Side-chain changes in an antibody Fv modelled against a Hypsibioidea TUDOR domain-containing protein

A lone tryptophan marks the site, on a strand near the target's N-terminus, with neighboring strands and loops completing the surface. The target is a hypervirulence associated protein TUDOR domain-containing protein from Hypsibioidea, possibly a single domain of it.

Target sequence: MSESAASAAETTLWMKEKTEVKDGKKIHTLEKETVGPDGVSMLHTEKQKTYIDKDGHEHTEVKSKTKPIYD

Starting Fv: VH: EVQLVESGGSVVQPGRALRLSCAASGIPFNTYGSYWVRQAPGKGLEWLGYIRGRTNGKYYADSVKGRFTISRDNSKNTLYLQMNSLRIEDTAVYYCAKEFYDSDPNLVFDMVWGQGTTVTVSS VL: QSVLTQPRSVSGSPGQSVTISCTGTSSDIGKISPISWYQQHPGKAPKFMIYDDSNRASGVPDRFSGSKSGNTASLIISGLQAEDEADYYCSSFNDERKMVFGGGTQLTVL

Modelled complex:
């Protein structure tokens, strides 16, 4: 069931993704700018680290941050 | 009703400068982003630069960086494009465009464009 | 994106559907940024049609729709009308937060 789009309106202006492997871990980074009806630009960043532990289990750690763009 | 009107286009010699204006009505320039875009005769659209609405963050195309400057005068609700060191290849129709949210009925994101102003650079 | 590639022209008959493609040169890290679409009639300013890949701008008829899969965006125009004959441009921001337009596609309605 979809929710009403009108209650959460915002538009993504640009998005940048990067995936790299560092120290045996897969690192995925997403960065985007959005603007809503208040005209405030927001910078969203997310970083995921994925690795396999010594028992063969996959782990994912996620950090995210959202803040206004002030320039 | 949101409307943009460009002005200042003319015929100039290479090496000269020209300032274009884009006057807005129905929405302030200090809300949402604004663009300059040009179109050479018979060619496609070329983005020139962007300025954020609530802050002064600016981005320029490589082809004009260092020669063109975007500015805004909020008291006149006017966006400017200062074009220095004009070249023959700068000949084009110049458009301004502005993002906004249309509040009726559902806060739909939209963009309005001006009619364009023509710059001709020739010797 | 340093380049967005569109077919030079497409054609269709009234009442049919056409698809206009827009393919980005992929970056090292993945998919193209959100795509917008613009319509331009001869001698007129561009008109904003689609944003964020698939959302219609205000007043755009629902026979215009957008989608994106991988590095390719599509503008789909169903129920073609004579007034749809125009040039169509896609746009996106590249990795340096600079906007890029596709080369444009001329739609002819036969």
């Amino acid at each position: 069931m979809s929710e009403s789009a009108a209650s959460a309106a915002e538009t993504t202006l640009w998005m940048k993704e990067k995936t790299e492997v560092k120290d045996g871990k897969k690192i995925h980074t997403l960065e985007k700018e959005t603007v809503g009806p208040d005209g405030v630009s927001m910078l969203h960043t997310e970083k995921q680290k994925t690795y396999i532990d010594k028992d063969g289990h996959e782990h994912t750690e996620v950090k995210s941050k959202t803040k206004p763009i002030y320039d | 009703e949101v409307q943009l009107v460009e002005s200042g286009g003319s015929v100039v010699q290479p090496g000269r400068a020209l300032r274009l204006s884009c006057a807005a009505s129905g929405i302030p320039f200090n809300t949402y982003g604004s663009y300059w875009v040009r179109q050479a005769p018979g060619k496609g659209l070329e983005w020139l630069g962007y300025i954020r609405g609530r802050t002064n963050g600016k981005y320029y195309a490589d082809s004009v960086k260092g020669r063109f400057t975007i500015s805004r005068d909020n008291s006149k609700n006017t966006l400017y494009l200062q074009m220095n060191s004009l070249r023959i290849e700068d000949t084009a129709v110049y458009y301004c465009a502005k993002e906004f949210y249309d509040s009726d009925p559902n806060l739909v994101f939209d963009m309005v464009w001006g009619q364009g102003t023509t710059v001709t650079v020739s010797s | 994106q340093s380049v967005l590639t569109q077919p030079r022209s497409v054609s269709g008959s009234p009442g049919q559907s056409v698809t206009i493609s827009c393919t980005g040169t992929s970056s090292d890290i993945g998919k193209i940024s959100p795509i917008s679409w613009y319509q331009q009639h001869p001698g007129k300013a561009p008109k904003f049609m689609i944003y964020d890949d698939s959302n219609r701008a205000s007043g755009v008829p629902d026979r215009f729709s957008g989608s994106k899969s991988g590095n390719t965006a599509s503008l789909i125009i169903s129920g073609l009308q004579a007034e749809d004959e125009a040039d169509y441009y896609c746009s996106s921001f590249n990795d340096e937060r600079k906007m890029v337009f596709g080369g444009g596609t001329q739609l002819t309605v036969l």

HC and LC mark the antibody's heavy and light chains, each numbered sequentially; residues without a chain label belong to the target. All structures and shifts in binding are computed, and none has been measured. Each design is built on, and compared with, the best design so far.

(1) HC Phe109→Tyr with LC Asn94→Arg is predicted to improve binding. In CDR-H3, HC Tyr109 keeps the ring packing against Thr11 and Val35, while in CDR-L3, LC Arg94 grazes Trp14. Elsewhere, HC Tyr101 gains a hydrogen bond to the Ala9 backbone, and LC Asp28 and LC Ile32 settle against Lys16. These additions may explain the gain, though neither change can be credited alone. Both are carried forward.

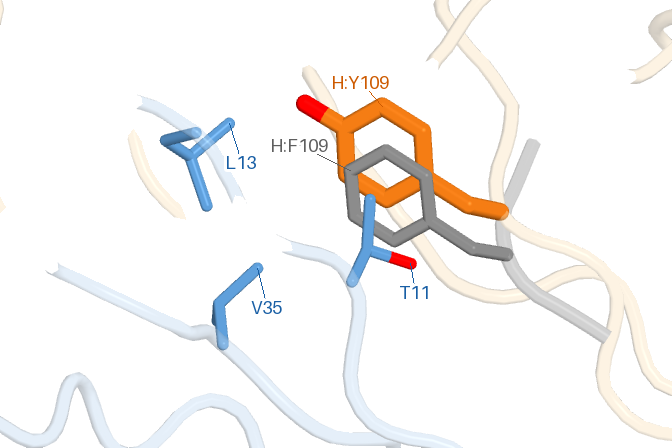
HC Phe109→Tyr beside Thr11, Leu13 and Val35, with the old side chain gray, the new one orange and target residues blue. Each close-up shows one of several predicted models, with close polar atoms joined by dashes; the text counts only contacts that most of the models share.

(2) HC Pro28→Ser with LC Arg94→Asn is predicted to weaken binding. HC position 28, in CDR-H1, has no steady target contact either way. The LC reversion removes the light touch on Trp14, and LC Asp28 leaves Lys16, so the arginine may help indirectly. Neither change is kept.

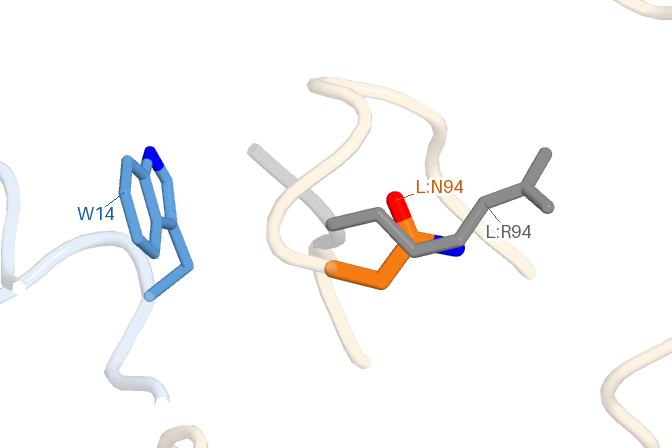
LC Arg94→Asn beside Trp14.

(3) HC Tyr109→Asn is computed to be strongly unfavorable, and no reliable binding mode emerges. A short polar amide probably cannot replace the broad ring lying against Thr11 and Val35. The tyrosine stays.

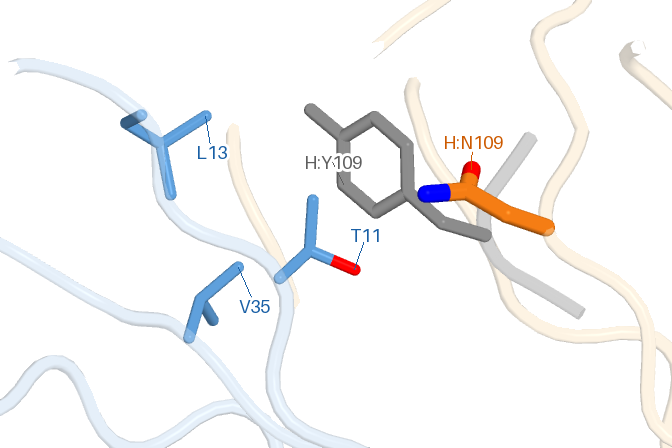
HC Tyr109→Asn, laid onto the earlier design's pose, with Thr11, Leu13 and Val35.

(4) HC Asn56→Phe with HC Tyr109→Arg is predicted to impair binding severely. HC Phe56, in CDR-H2, gains a backbone hydrogen bond to Asp71, but HC Arg109 retains only Thr11, losing Val35. HC Tyr32 also trades its hydrogen bond to the Pro37 backbone for bonds to Ala9 and Gly36. The pair is dropped; a flexible, charged side chain seems a poor substitute for the ring.

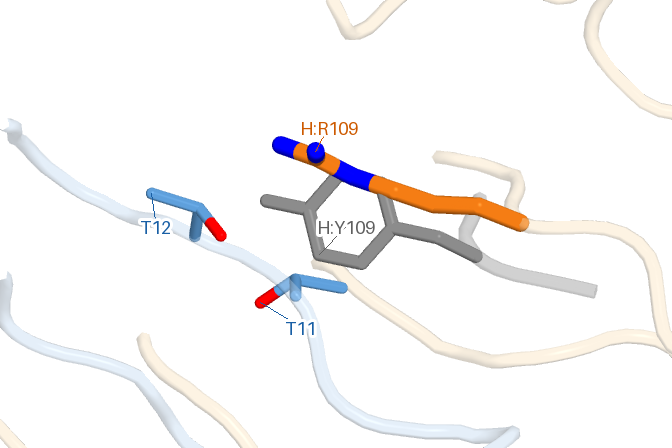
HC Tyr109→Arg with Thr11 and Thr12, the old binder laid onto the new pose.

(5) LC Ile32→Val with LC Tyr51→Asp is predicted to weaken binding greatly, leaving no dependable pose. The CDR-L1 isoleucine had covered Met15, Lys16 and Glu17, and the framework tyrosine had rested on Thr11. Shrinking both plausibly removes support at two points along one strand. Both are discarded.

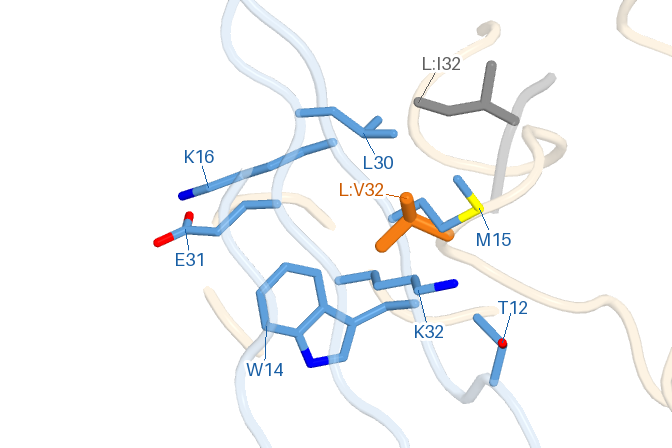
LC Ile32→Val, laid onto the earlier design's pose, near Trp14, Met15 and Lys16.

(6) HC Glu99→Phe with LC Phe93→Met is computed to be unfavorable. The CDR-H3 glutamate only brushed Leu13, and its replacement finds no steady partner. LC Met93, in CDR-L3, keeps Trp14 but gives up Leu13, and LC Asp28 loses Lys16. Either change could be responsible, and neither is retained.

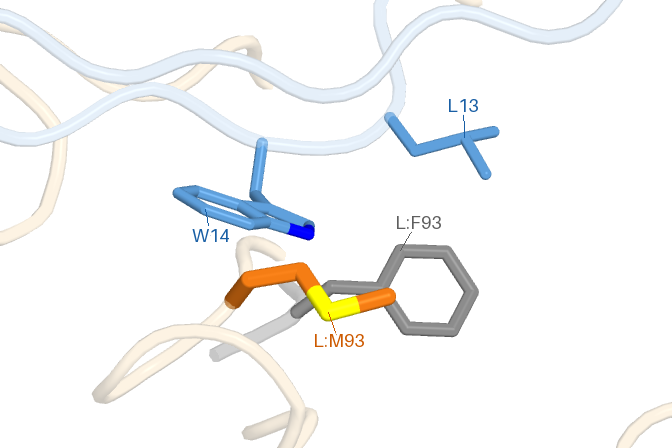
LC Phe93→Met beside Leu13 and Trp14.

(7) LC Ile32→Val alone is predicted to impair binding. One carbon shorter, valine still meets Met15 and Glu17 but misses Lys16. Salt bridges from LC Asp95 to Lys16 and from LC Arg97 to Glu33 disappear; LC Glu96 pairs with Lys16 instead, but sits near the like-charged Glu31. Isoleucine stays. The larger loss in design 5 suggests that replacing LC Tyr51 carried its own cost.

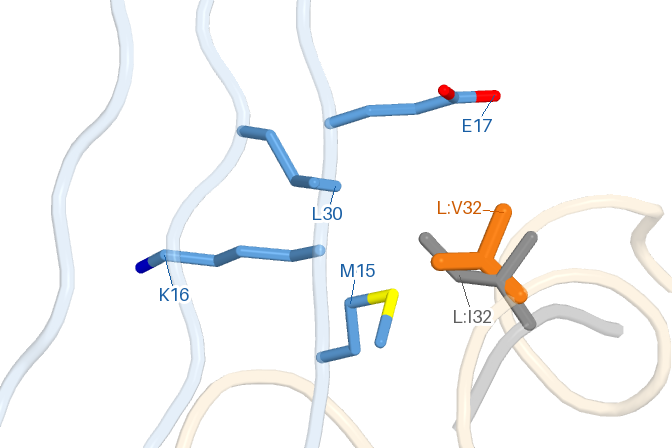
LC Ile32→Val with Met15, Lys16, Glu17 and Leu30.

(8) LC Arg94→Asn with LC Asp95→Ser is predicted to weaken binding sharply. The CDR-L3 aspartate lay against Trp14 and formed a salt bridge with Lys16, whereas neutral serine only grazes the lysine. Design 2 shared the reversion and lost less, which suggests that the acid matters. The pair is set aside.

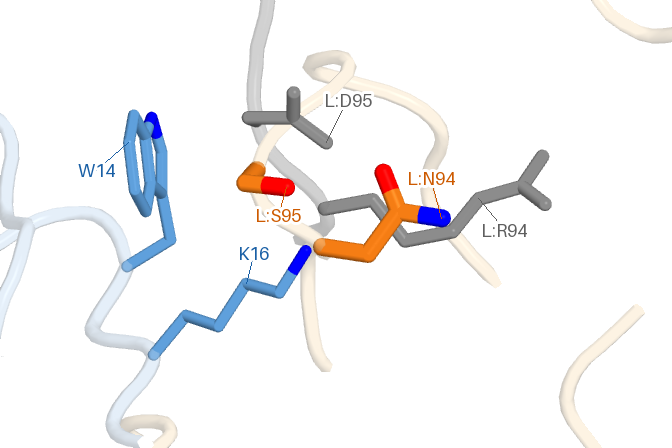
LC Asp95→Ser and LC Arg94→Asn beside Trp14 and Lys16.

(9) LC Phe93→Gln is predicted to strengthen binding. The phenylalanine packed against Leu13 and Trp14, while glutamine makes only glancing contact with either. The contacts do not explain the gain, although a large hydrophobic group appears unnecessary here. The glutamine is carried forward.

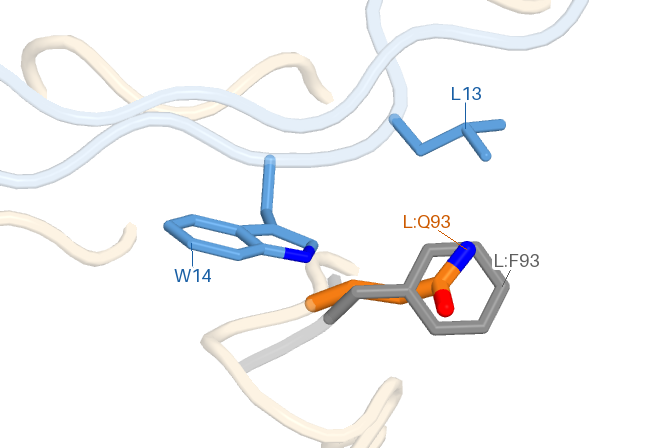
LC Phe93→Gln beside Leu13 and Trp14.

(10) For HC Tyr101→Gly, the computed effect is highly unfavorable, with no credible pose. This CDR-H3 tyrosine hydrogen-bonded to the backbones of Ala9, Thr11 and Val35 and to the Thr11 side chain, while packing along Val35, Gly36 and Pro37. Glycine removes the ring and hydroxyl, probably also loosening the loop. The tyrosine is kept.

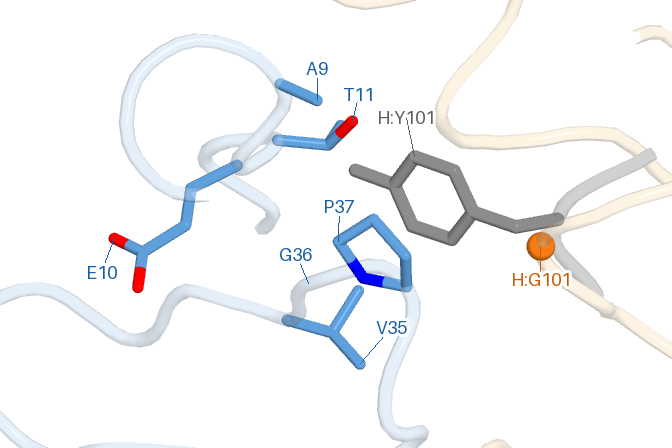
HC Tyr101→Gly, laid onto the earlier design's pose, among Ala9, Thr11, Val35, Gly36 and Pro37.

(11) HC Lys58→Tyr with LC Asp28→Tyr is predicted to impair binding greatly. Neither new ring engages the target steadily. The CDR-H2 lysine only skimmed Asp71, but the CDR-L1 aspartate contacted Lys16 and hydrogen-bonded to the Glu17 backbone. LC Ser33 also loses a hydrogen bond to the Met15 backbone, suggesting a disturbed CDR-L1. Neither change is adopted.

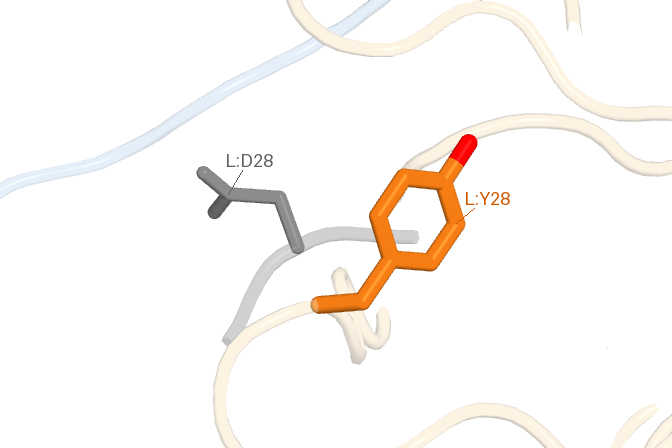
LC Asp28→Tyr, the old binder laid onto the new pose, with no target residue close enough to draw.

(12) LC Lys31→Tyr with LC Asp95→Glu is computed to be favorable. Where the CDR-L1 lysine had no steady contact, tyrosine packs against Trp14 and Lys16. LC Glu95 preserves the Trp14 contact and Lys16 salt bridge, despite approaching Glu31. LC Gly30 takes over from LC Asp28 in bonding to the Glu17 backbone, and HC Arg52 and HC Tyr59 engage Asp71. The added aromatic surface is a plausible contributor, but is not tested alone. Both changes are carried forward.

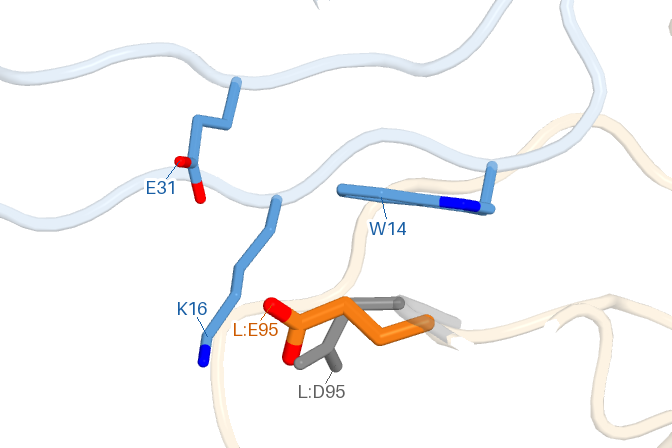
LC Asp95→Glu with Trp14, Lys16 and Glu31.

(13) HC Arg52→Phe with LC Arg97→Lys is predicted to weaken binding drastically, and no convincing complex forms. HC Arg52, in CDR-H2, made salt bridges to Glu33 and Asp71, hydrogen-bonded to Ser41 and rested on Ile69. LC Arg97, in CDR-L3, contacted Leu13 and also paired with Glu33. Phenylalanine cannot pair with acids, and lysine offers fewer hydrogen-bond donors than arginine, so either could contribute. Both arginines stay.

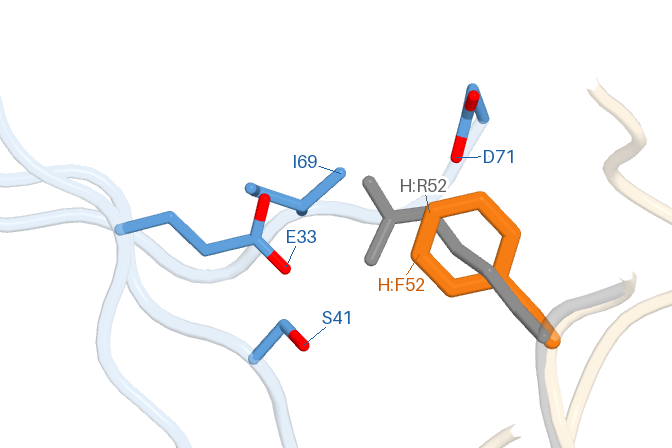
HC Arg52→Phe, laid onto the earlier design's pose, with Glu33, Ser41, Ile69 and Asp71.

(14) HC Glu99→Arg with HC Tyr109→Asn is computed to be very unfavorable. HC Arg99 reaches Thr11, but HC Asn109 scarcely meets that residue and loses Val35. HC Tyr32 again gives up its hydrogen bond to Pro37. The arginine does not appear to compensate for the missing ring, and the pair is dropped.

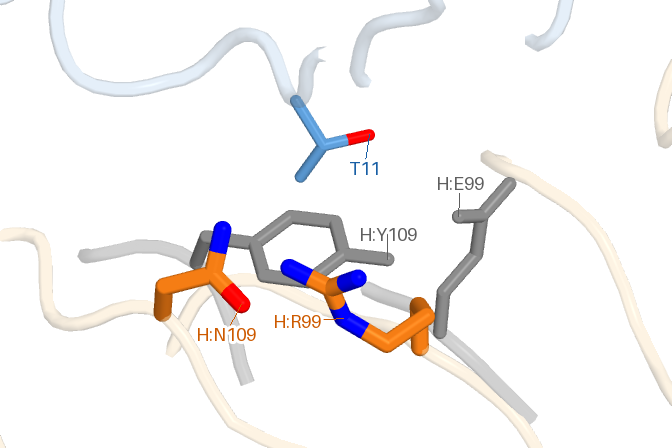
HC Tyr109→Asn and HC Glu99→Arg with Thr11, the old binder laid onto the new pose.

(15) HC Thr31→Tyr with LC Gly30→Lys is predicted to leave binding about the same. The CDR-H1 tyrosine only skims the loop from Pro37 to Gly39. LC Lys30 keeps the backbone hydrogen bond to Glu17, which needs no particular side chain, and adds packing there without a salt bridge. The pair is not carried forward.

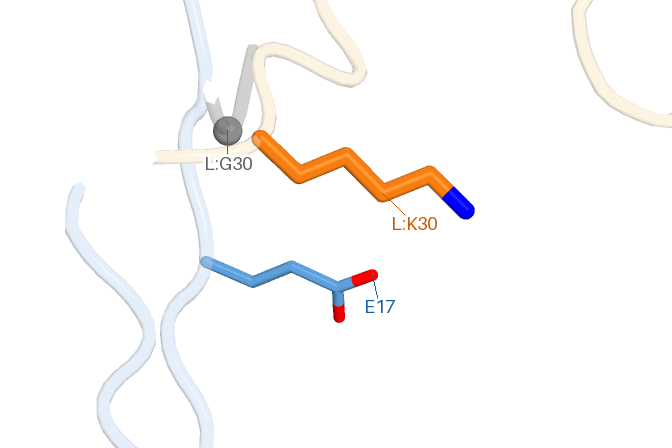
LC Gly30→Lys beside Glu17.

(16) HC Gly57→Glu with LC Arg97→Asp is predicted to impair binding severely, with no trustworthy pose. The CDR-H2 glycine lay just within reach of Asp71, and the arginine paired with Glu33. Each change places an acid near a target acid, so repulsion and the lost salt bridge are likely causes. Neither is kept.

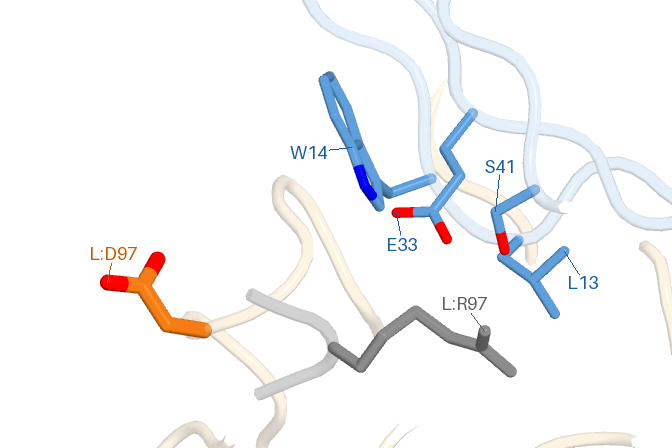
LC Arg97→Asp, laid onto the earlier design's pose, with Leu13, Trp14, Glu33 and Ser41.

Design 12 is the best overall, carrying HC Phe109→Tyr and LC Lys31→Tyr, Phe93→Gln, Asn94→Arg and Asp95→Glu. It is predicted to bind far better than the starting Fv, although confidence in its modelled interface is moderate.

Final Fv: VH: EVQLVESGGSVVQPGRALRLSCAASGIPFNTYGSYWVRQAPGKGLEWLGYIRGRTNGKYYADSVKGRFTISRDNSKNTLYLQMNSLRIEDTAVYYCAKEFYDSDPNLVYDMVWGQGTTVTVSS VL: QSVLTQPRSVSGSPGQSVTISCTGTSSDIGYISPISWYQQHPGKAPKFMIYDDSNRASGVPDRFSGSKSGNTASLIISGLQAEDEADYYCSSQREERKMVFGGGTQLTVL

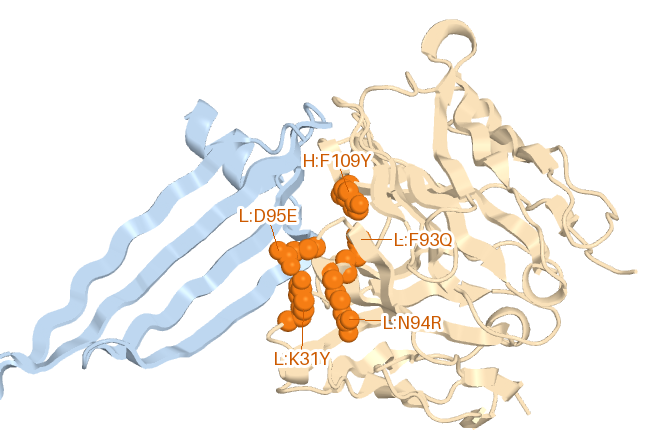
The final complex, with the target pale blue, the binder pale orange and side chains that differ from the start as orange spheres.

The predictions favor aromatic side chains over Thr11, Val35 and the Pro37 loop, with single changes supporting tyrosine at both HC 101 and HC 109. Along Trp14 to Glu17, they favor isoleucine at LC 32, backbone hydrogen bonds from CDR-L1 and, on evidence from paired changes, tyrosine at LC 31 and an acid at LC 95 facing Lys16. Glutamine is preferred to phenylalanine at LC 93. Glu33 and Asp71 appear to call for arginines at HC 52 and LC 97, while LC Tyr51 and LC Arg94 seem worth keeping, though none of these is tested alone. The predictions argue against removing the CDR-H3 rings, shortening LC Ile32, neutralizing the partner of Lys16, placing acids near Glu33 and Asp71, or adding bulky rings that find no target surface to cover.